# Fitting an antibody to a mixed surface on glutathione peroxidase

This site on glutathione peroxidase sets aromatic rings beside acidic side chains and exposed loop backbone. A binder has to cover the greasy surfaces while supplying hydrogen bonds to any polar groups it takes out of water.

Target sequence: MKSLALAFALCLGAAPALAESAYDFSFEKLEGGELPLAAYKGKVLVVVNTASFCGFTDQYKGMVKLWDAYKDKGVIVIGVPSDDFDQEPGSNAEIKEFCELTYGVDFPMAGKTHVIGKDAHPFYKWAATSFGEDQVPSWNFHKYLIGQDGQIVDSYSAFTGPTGLSGAIDKLLAAPKS

Starting antibody Fv: VH: QVQLQESGPGLVKPSETLSLTCTVSGFSLKGQNLHWVRQAPGKGLEWLGVIEGLLLTIYNTPFTSRLTISVDTSKNQFSLKLSSVTAADTAVYYCARLGSSGSEHWGQGTLVTVSS VL: EIVLTQSPDFQSVTPKEKVTITCRASQSIVFGLHWYQQKPDQSPKLLIKHAKTLVSGIPSRFSGSGSGTDFTLTINSLEAEDAATYYCQQRLGGPATFGQGTKLEIK

The predicted pose of the binder on its target:
Amino acid sequence: MKSLALAFALCLGAAPALAESAYDFSFEKLEGGELPLAAYKGKVLVVVNTASFCGFTDQYKGMVKLWDAYKDKGVIVIGVPSDDFDQEPGSNAEIKEFCELTYGVDFPMAGKTHVIGKDAHPFYKWAATSFGEDQVPSWNFHKYLIGQDGQIVDSYSAFTGPTGLSGAIDKLLAAPKS
Amino acid sequence: QVQLQESGPGLVKPSETLSLTCTVSGFSLKGQNLHWVRQAPGKGLEWLGVIEGLLLTIYNTPFTSRLTISVDTSKNQFSLKLSSVTAADTAVYYCARLGSSGSEHWGQGTLVTVSS
Amino acid sequence: EIVLTQSPDFQSVTPKEKVTITCRASQSIVFGLHWYQQKPDQSPKLLIKHAKTLVSGIPSRFSGSGSGTDFTLTINSLEAEDAATYYCQQRLGGPATFGQGTKLEIK
Repeated sequence: MKSLALAFALCLGAAPALAESAYDFSFEKLEGGELPLAAYKGKVLVVVNTASFCGFTDQYKGMVKLWDAYKDKGVIVIGVPSDDFDQEPGSNAEIKEFCELTYGVDFPMAGKTHVIGKDAHPFYKWAATSFGEDQVPSWNFHKYLIGQDGQIVDSYSAFTGPTGLSGAIDKLLAAPKS
Repeated sequence: QVQLQESGPGLVKPSETLSLTCTVSGFSLKGQNLHWVRQAPGKGLEWLGVIEGLLLTIYNTPFTSRLTISVDTSKNQFSLKLSSVTAADTAVYYCARLGSSGSEHWGQGTLVTVSS
Repeated sequence: EIVLTQSPDFQSVTPKEKVTITCRASQSIVFGLHWYQQKPDQSPKLLIKHAKTLVSGIPSRFSGSGSGTDFTLTINSLEAEDAATYYCQQRLGGPATFGQGTKLEIK
């Protein structure tokens, strides 16, 4: 209790590695209501900022494929629409209709959210500080991969399609649980 | 203020490559939708292509084999190269920033004539 | 390829009259339709974004409506300065396209 407790006069309530995780955050649902990530505690999360009028928007097909392949294996795909890159002009209702009719989206979707800058949602601010400012979304369809402990494992630009994460996801699912 | 300015040769010989540069000021090229549009004399507007977020280029289908759009962030420039030109490529060429939030800006346009 | 067909190609109009220009898309473009005004020797100027949103600084006599495949630009009480060519454009994240244009002249 002695010398190890000293760091803790400042951090007494902290197991610092567990102070914050992805599961501590909540989005607004696309259809309204709360989308608390705590509901997914212990699952791998793939969090993707999206846009409806983007050259990469066909990545919704890859997200659906990823969701269908992994939804029963403890993996949650979450779409987070954002107009921060100037390609998501619609309301939440219009985004929902577009995603459902054009791509058959049935994975969880947040409402329109800021993902960069000073107005960024707390999840994205946490991601910037905990994983790196140089790993924040640079464009639409940036992906955060989050392990079963709620910590960010990796991030991927729009150049990596959603199914390109399968190898990293399989690695997380095969790893011993901590 | 935000400005875009096209520059390049006003005359290009048939079968050669048309090369234009758009120099921007008042904004960063990062996180932008950067377009090229042309208009043949007396004709309508023709969309050529876009570079999105410095990551993805999309070209108008008839131009996919001849058109290259590129960016030089150190010079705040993005460029157009159109290979194997003919008289049909004579037009005023515009560069533009076209976004969904209504903050659009166009260059003044530059005429390129393809002639022997 | 998404084809935009405007109607009419040309219209001669009297000041203070209402003008309607239509744009039909070959397939649904949701509300990804924009209206531009172009005067001779000038760059295009955005009037209406996303079918019906008036751009800041554009006179309120301009309005847009429609969704899906059928879109309309309306000029209520035309002014002499509105003599120009008008283009619709679609942008959905694939290749964009313009309509062929509608030229308005003042009688």

All structures and binding effects here are computed estimates, and none has been tested by experiment. HC and LC mark the binder's heavy and light chains, each numbered sequentially rather than by an antibody scheme. Residues without a chain label belong to the target. Each step is compared with the reference, the best design so far.

## Step 1

Problem: What does adding a methyl group through HC G31A do?

Solution: Predicted binding is greatly improved. Glycine in this CDR-H1 position only grazes W139, whereas alanine rests against both F85 and W139. The added hydrophobic contact probably outweighs the loss of a hydrogen bond from the HC S101 backbone to D86. The replacement joins the reference.

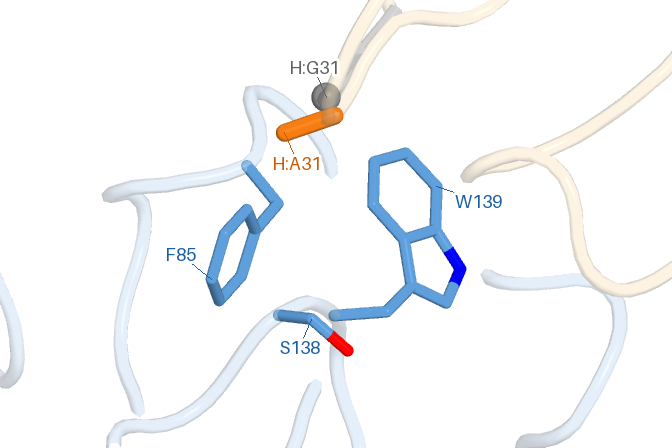
HC G31A beside target F85, S138 and W139, with the old side chain gray, the new orange and the target blue. Here and below, any dashes link polar atoms that lie close in one sampled model; the text follows the consensus of the predictions, so the two can differ.

## Step 2

Problem: How does HC S101H fare in CDR-H3?

Solution: Predicted affinity is lower, and serine stays. Serine hydrogen-bonds to D83 and the backbones of Q87 and E88, pairs backbone to backbone with D86, and touches P89. Histidine bonds to D83 and D86 but gives up Q87, E88 and P89, while HC S100 loses its own backbone pairing with D86. The ring may fit this loop less well in these surroundings.

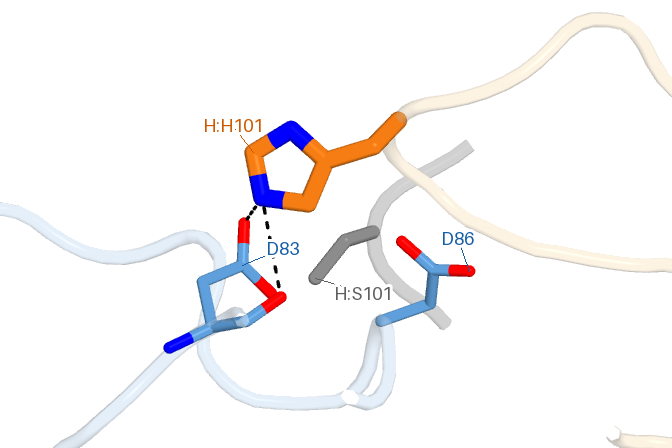
HC S101H near target D83 and D86, with the old binder overlaid on the new pose.

## Step 3

Problem: What follows from HC N33T in CDR-H1?

Solution: It is predicted to be advantageous and is carried forward. Threonine keeps asparagine's packing against Q87 and W139 but drops its hydrogen bond to Q87. That bond appears dispensable, although the contacts do not explain the gain.

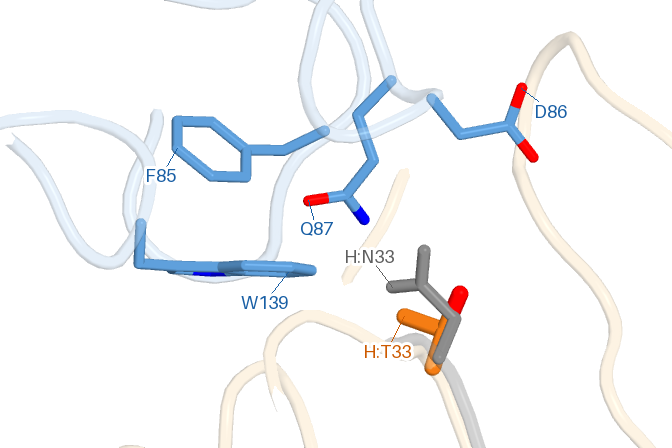
HC N33T among target F85, D86, Q87 and W139.

## Step 4

Problem: With HC T33 in place, what does HC S101H do?

Solution: Predicted binding is again reduced, so the reference stands. Histidine lies against D83 and D86 but lacks serine's hydrogen bond to D83 and its contact with P89. Next door, HC S100 lets go of F53 and Q87.

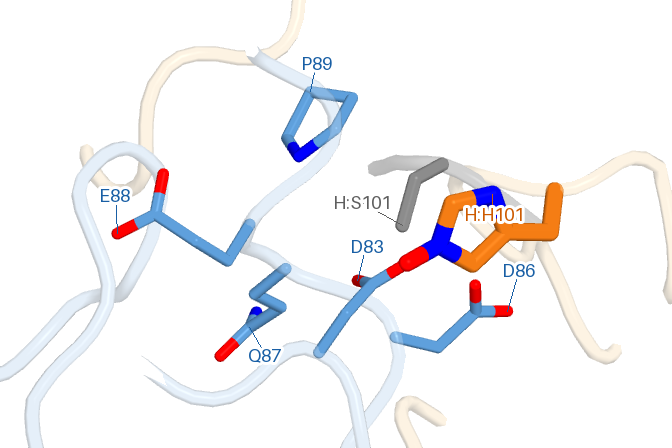
HC S101H with target D83, D86, Q87, E88 and P89.

## Step 5

Problem: What is the joint effect of LC G32A + LC H50W + LC L92F?

Solution: Predicted binding is essentially unchanged, and the set is not adopted. Alanine meets F53 more fully than glycine does, and tryptophan adds F53 to histidine's P89 contact. Phenylalanine keeps F53 and reaches F98, but loses leucine's backbone hydrogen bond with C54. HC S100 also loses bonds to F53 and D86, so gains and losses may cancel.

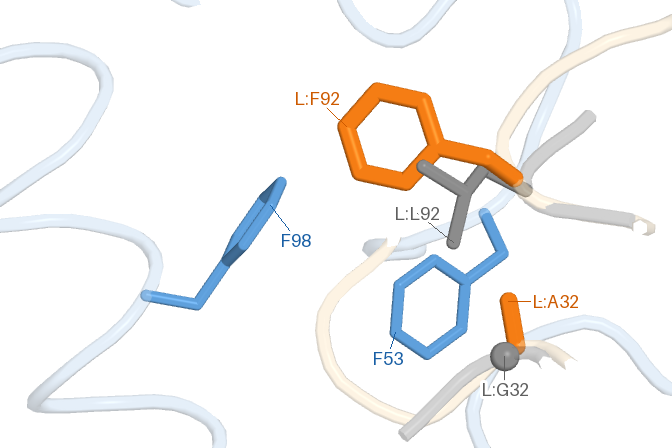
LC L92F and LC G32A near target F53 and F98.

## Step 6

Problem: How does the complex respond to HC E52W + LC H50Y + LC R91W?

Solution: The set is predicted to destabilize it severely and is dropped. No reliable binding arrangement emerges. In the reference, HC E52 hydrogen-bonds to Q87 and the G55 backbone, LC H50 touches P89, and LC R91 skims F53. Losing the glutamate's bonds is a plausible cost, but no single replacement can be blamed.

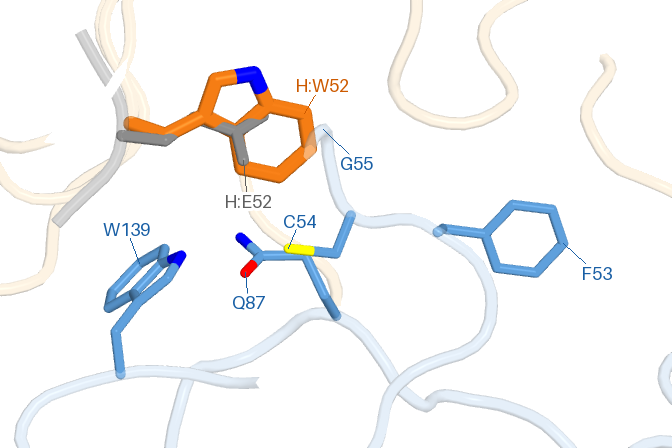
HC E52W with target F53, C54, G55, Q87 and W139.

## Step 7

Problem: What comes of HC G53Y + HC S103D + LC L92K?

Solution: Predicted affinity is far lower, the binder's placement is uncertain, and the reference is kept. Originally HC G53 brushes W139, HC S103 brushes D86, and LC L92 sits against F53. Crowding by tyrosine, repulsion between aspartates or lysine's charge beside a hydrophobic patch could each contribute.

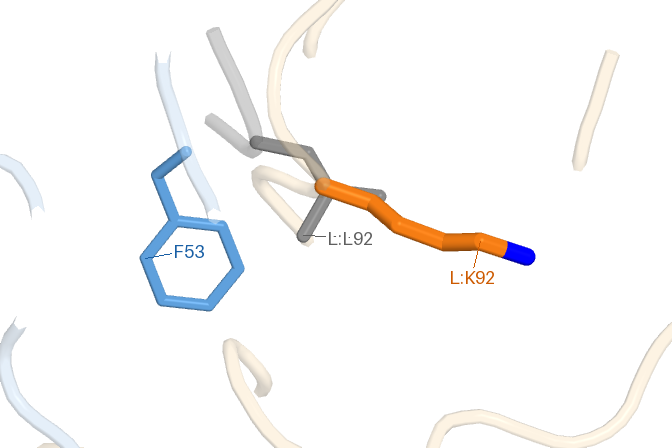
LC L92K beside target F53.

## Step 8

Problem: What does LC H50W do alone in CDR-L2?

Solution: It is predicted to diminish binding, so histidine remains. The larger ring spans F53 and P89, where histidine meets only P89. However, HC S100 loses its contacts with F53 and Q87, suggesting that the two binder residues compete for space.

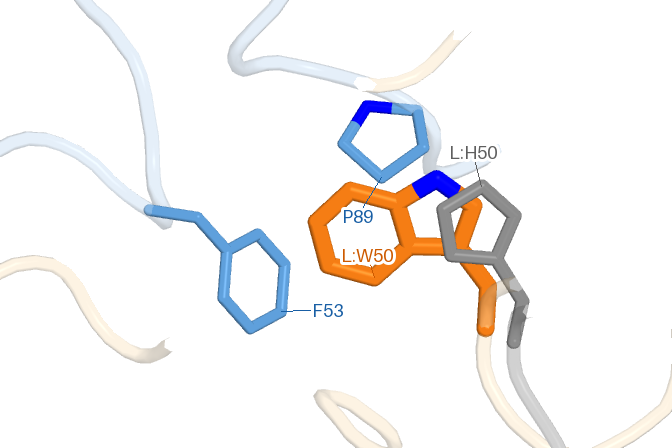
LC H50W next to target F53 and P89.

## Step 9

Problem: How does LC G94N in CDR-L3 affect binding?

Solution: Predicted binding is sharply reduced, and glycine is retained. Glycine lightly touches C54 and G55, and asparagine only G55. Hydrogen bonds from LC L92 to C54 and from HC S100 to F53 disappear, so glycine may permit a loop shape that positions its neighbors.

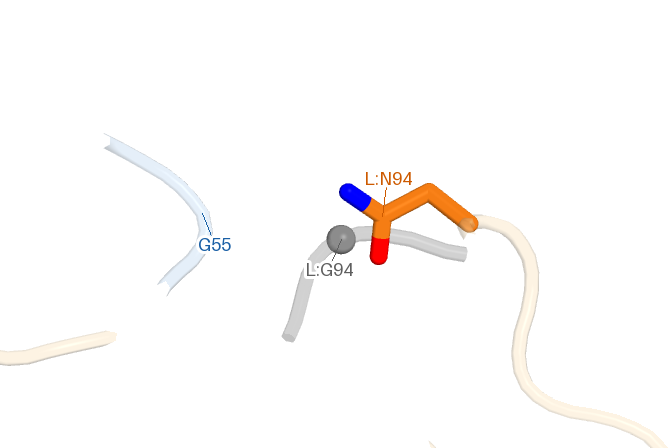
LC G94N near target G55.

## Step 10

Problem: What happens one position earlier, with LC G93Y?

Solution: The replacement is predicted to be highly damaging and is set aside. Glycine makes faint contact with F53, C54, G55 and Q87, whereas tyrosine merely grazes F98 and T102. HC S100 loses F53, and HC S101 loses its backbone pairing with D86. There is probably no room for a ring where glycine sits.

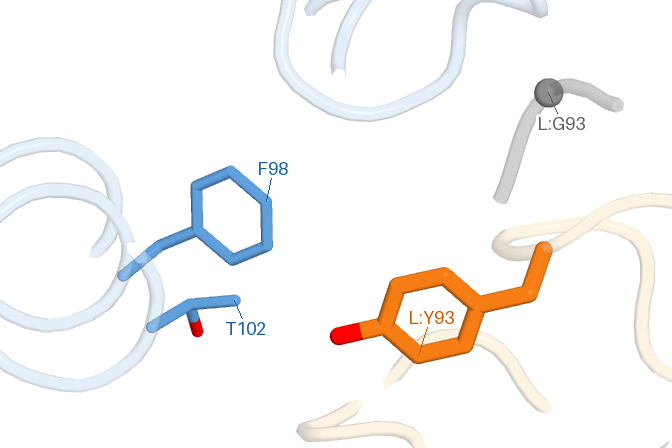
LC G93Y near target F98 and T102, with the old binder overlaid on the new pose.

## Step 11

Problem: What does HC S101R do beside the target's aspartates?

Solution: Predicted affinity is lower, leaving the reference as it is. Arginine forms a salt bridge with D86 and bonds to the D84 backbone, but gives up serine's contacts with D83 and P89. Hydrogen bonds elsewhere rearrange too, with those to F53 and C54 lost. Complementary charge apparently does not cover the cost.

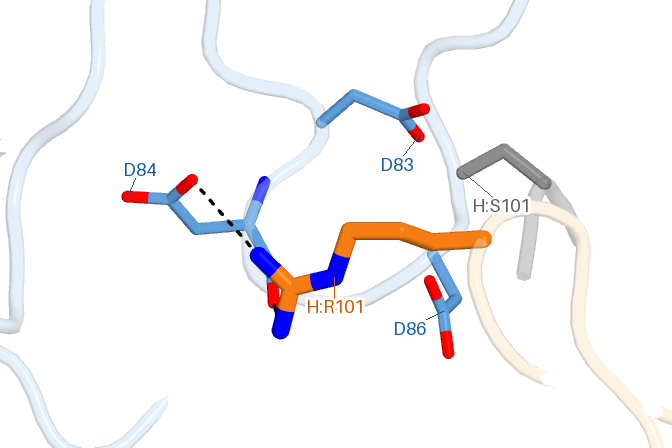
HC S101R near target D83, D84 and D86, with the old binder overlaid on the new pose.

## Step 12

Problem: How does HC L56Y fare in CDR-H2?

Solution: It is predicted to destabilize the complex strongly, so leucine stays. Both side chains contact G55 and F56, but with tyrosine, HC L55 loses F56 and W139, and HC A31 loses W139. The ring seems to displace its neighbors without finding new partners.

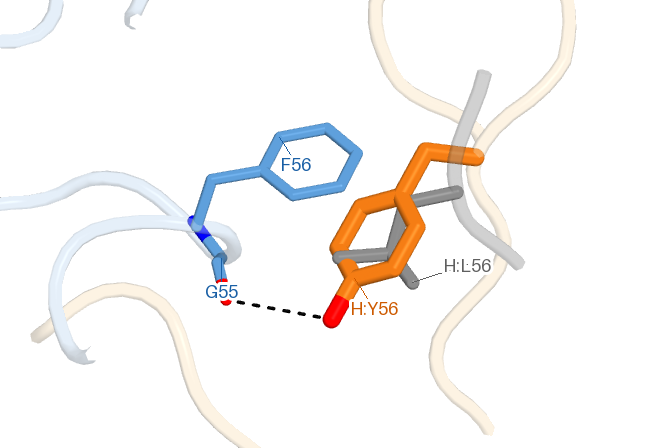
HC L56Y against target G55 and F56.

## Step 13

Problem: What does a flexible side chain do in LC G93M?

Solution: Predicted binding is greatly reduced, and the replacement is discarded. No dependable model of the complex is available to compare with glycine's light contacts around G55. Together with the tyrosine result, this suggests that the position needs glycine's small size or backbone freedom.

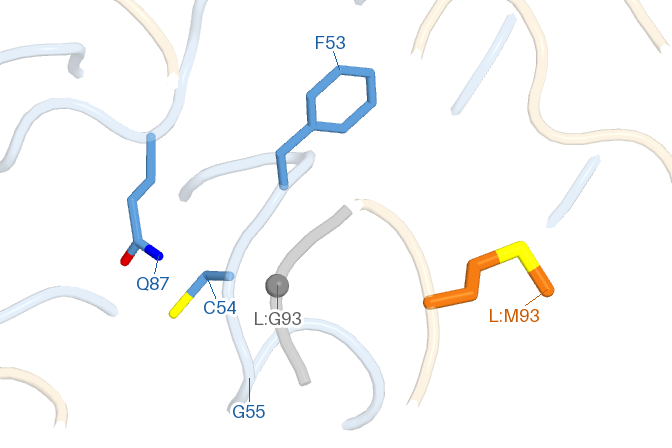
LC G93M overlaid on the earlier design's pose, with target F53, C54, G55 and Q87.

## Step 14

Problem: What is the effect of LC L92W?

Solution: It is predicted to diminish binding markedly, and the reference holds. Tryptophan keeps F53 and adds F98 and T102, but loses the backbone hydrogen bond with C54. HC S100 loses its bond to F53, and LC F31 leaves P89. Phenylalanine also loses the C54 bond within the tolerated set of step 5, so tryptophan's greater bulk may matter.

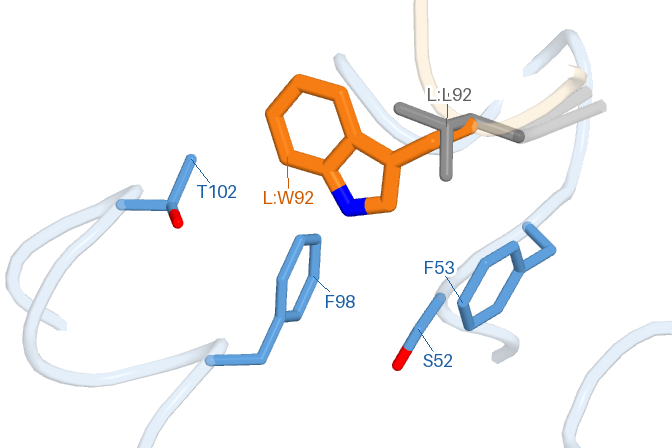
LC L92W among target S52, F53, F98 and T102.

## Step 15

Problem: What results from HC S101H + LC G32A + LC H50W?

Solution: The combination is predicted to boost binding and becomes the reference. LC A32 firms up glycine's faint contact with F53, and LC W50 covers F53 as well as P89. HC H101 leaves P89, lies against D83 and D86, and bonds to the backbone of D83 instead of its side chain. HC S100 loses F53 and its backbone pairing with D86, so those contacts appear replaceable.

HC S101H and LC H50W each lower predicted affinity alone. Perhaps tryptophan and alanine together compensate for what CDR-H3 releases, but LC G32A is never tried alone, and the credit belongs to the set.

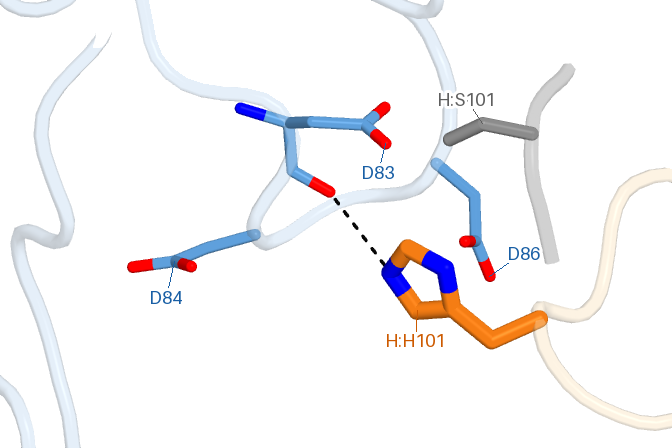
HC S101H near target D83, D84 and D86, with the old binder overlaid on the new pose.

## The resulting design

The best design carries HC G31A + HC N33T + HC S101H + LC G32A + LC H50W. Its predicted binding is greatly improved over the start, and its interface is modeled with confidence.

Final sequence: VH: QVQLQESGPGLVKPSETLSLTCTVSGFSLKAQTLHWVRQAPGKGLEWLGVIEGLLLTIYNTPFTSRLTISVDTSKNQFSLKLSSVTAADTAVYYCARLGSHGSEHWGQGTLVTVSS VL: EIVLTQSPDFQSVTPKEKVTITCRASQSIVFALHWYQQKPDQSPKLLIKWAKTLVSGIPSRFSGSGSGTDFTLTINSLEAEDAATYYCQQRLGGPATFGQGTKLEIK

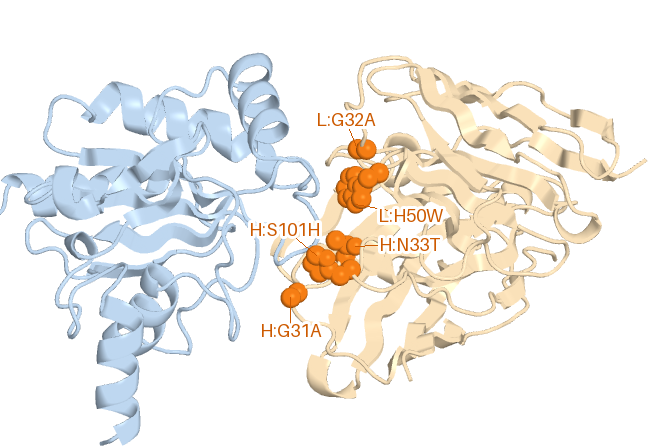
The final complex, with the target pale blue, the binder pale orange and side chains that differ from the start as orange spheres.

## What this target wants

The predictions favor compact side chains around W139: alanine at HC 31, which also reaches F85, and threonine at HC 33. Leucines at HC 55 and HC 56 cover F56. The light chain surrounds F53 with hydrophobic residues, LC V30, LC F31, LC A32, LC W50 and LC L92, the two aromatics extending to P89.

The modeled polar anchors are HC E52, bonding to G55 and Q87, the LC G93 backbone, pairing with G55, and HC 101, bonding to D83 and D86. Serine is favored there unless histidine arrives with LC A32 and LC W50.

The predictions argue for keeping glycine at LC 93 and LC 94, and against tyrosine at HC 56, tryptophan at LC 92, arginine at HC 101 and the bulky or charged sets of steps 6 and 7. Overall they favor side chains that fit alongside their neighbors over those that simply reach more of the target.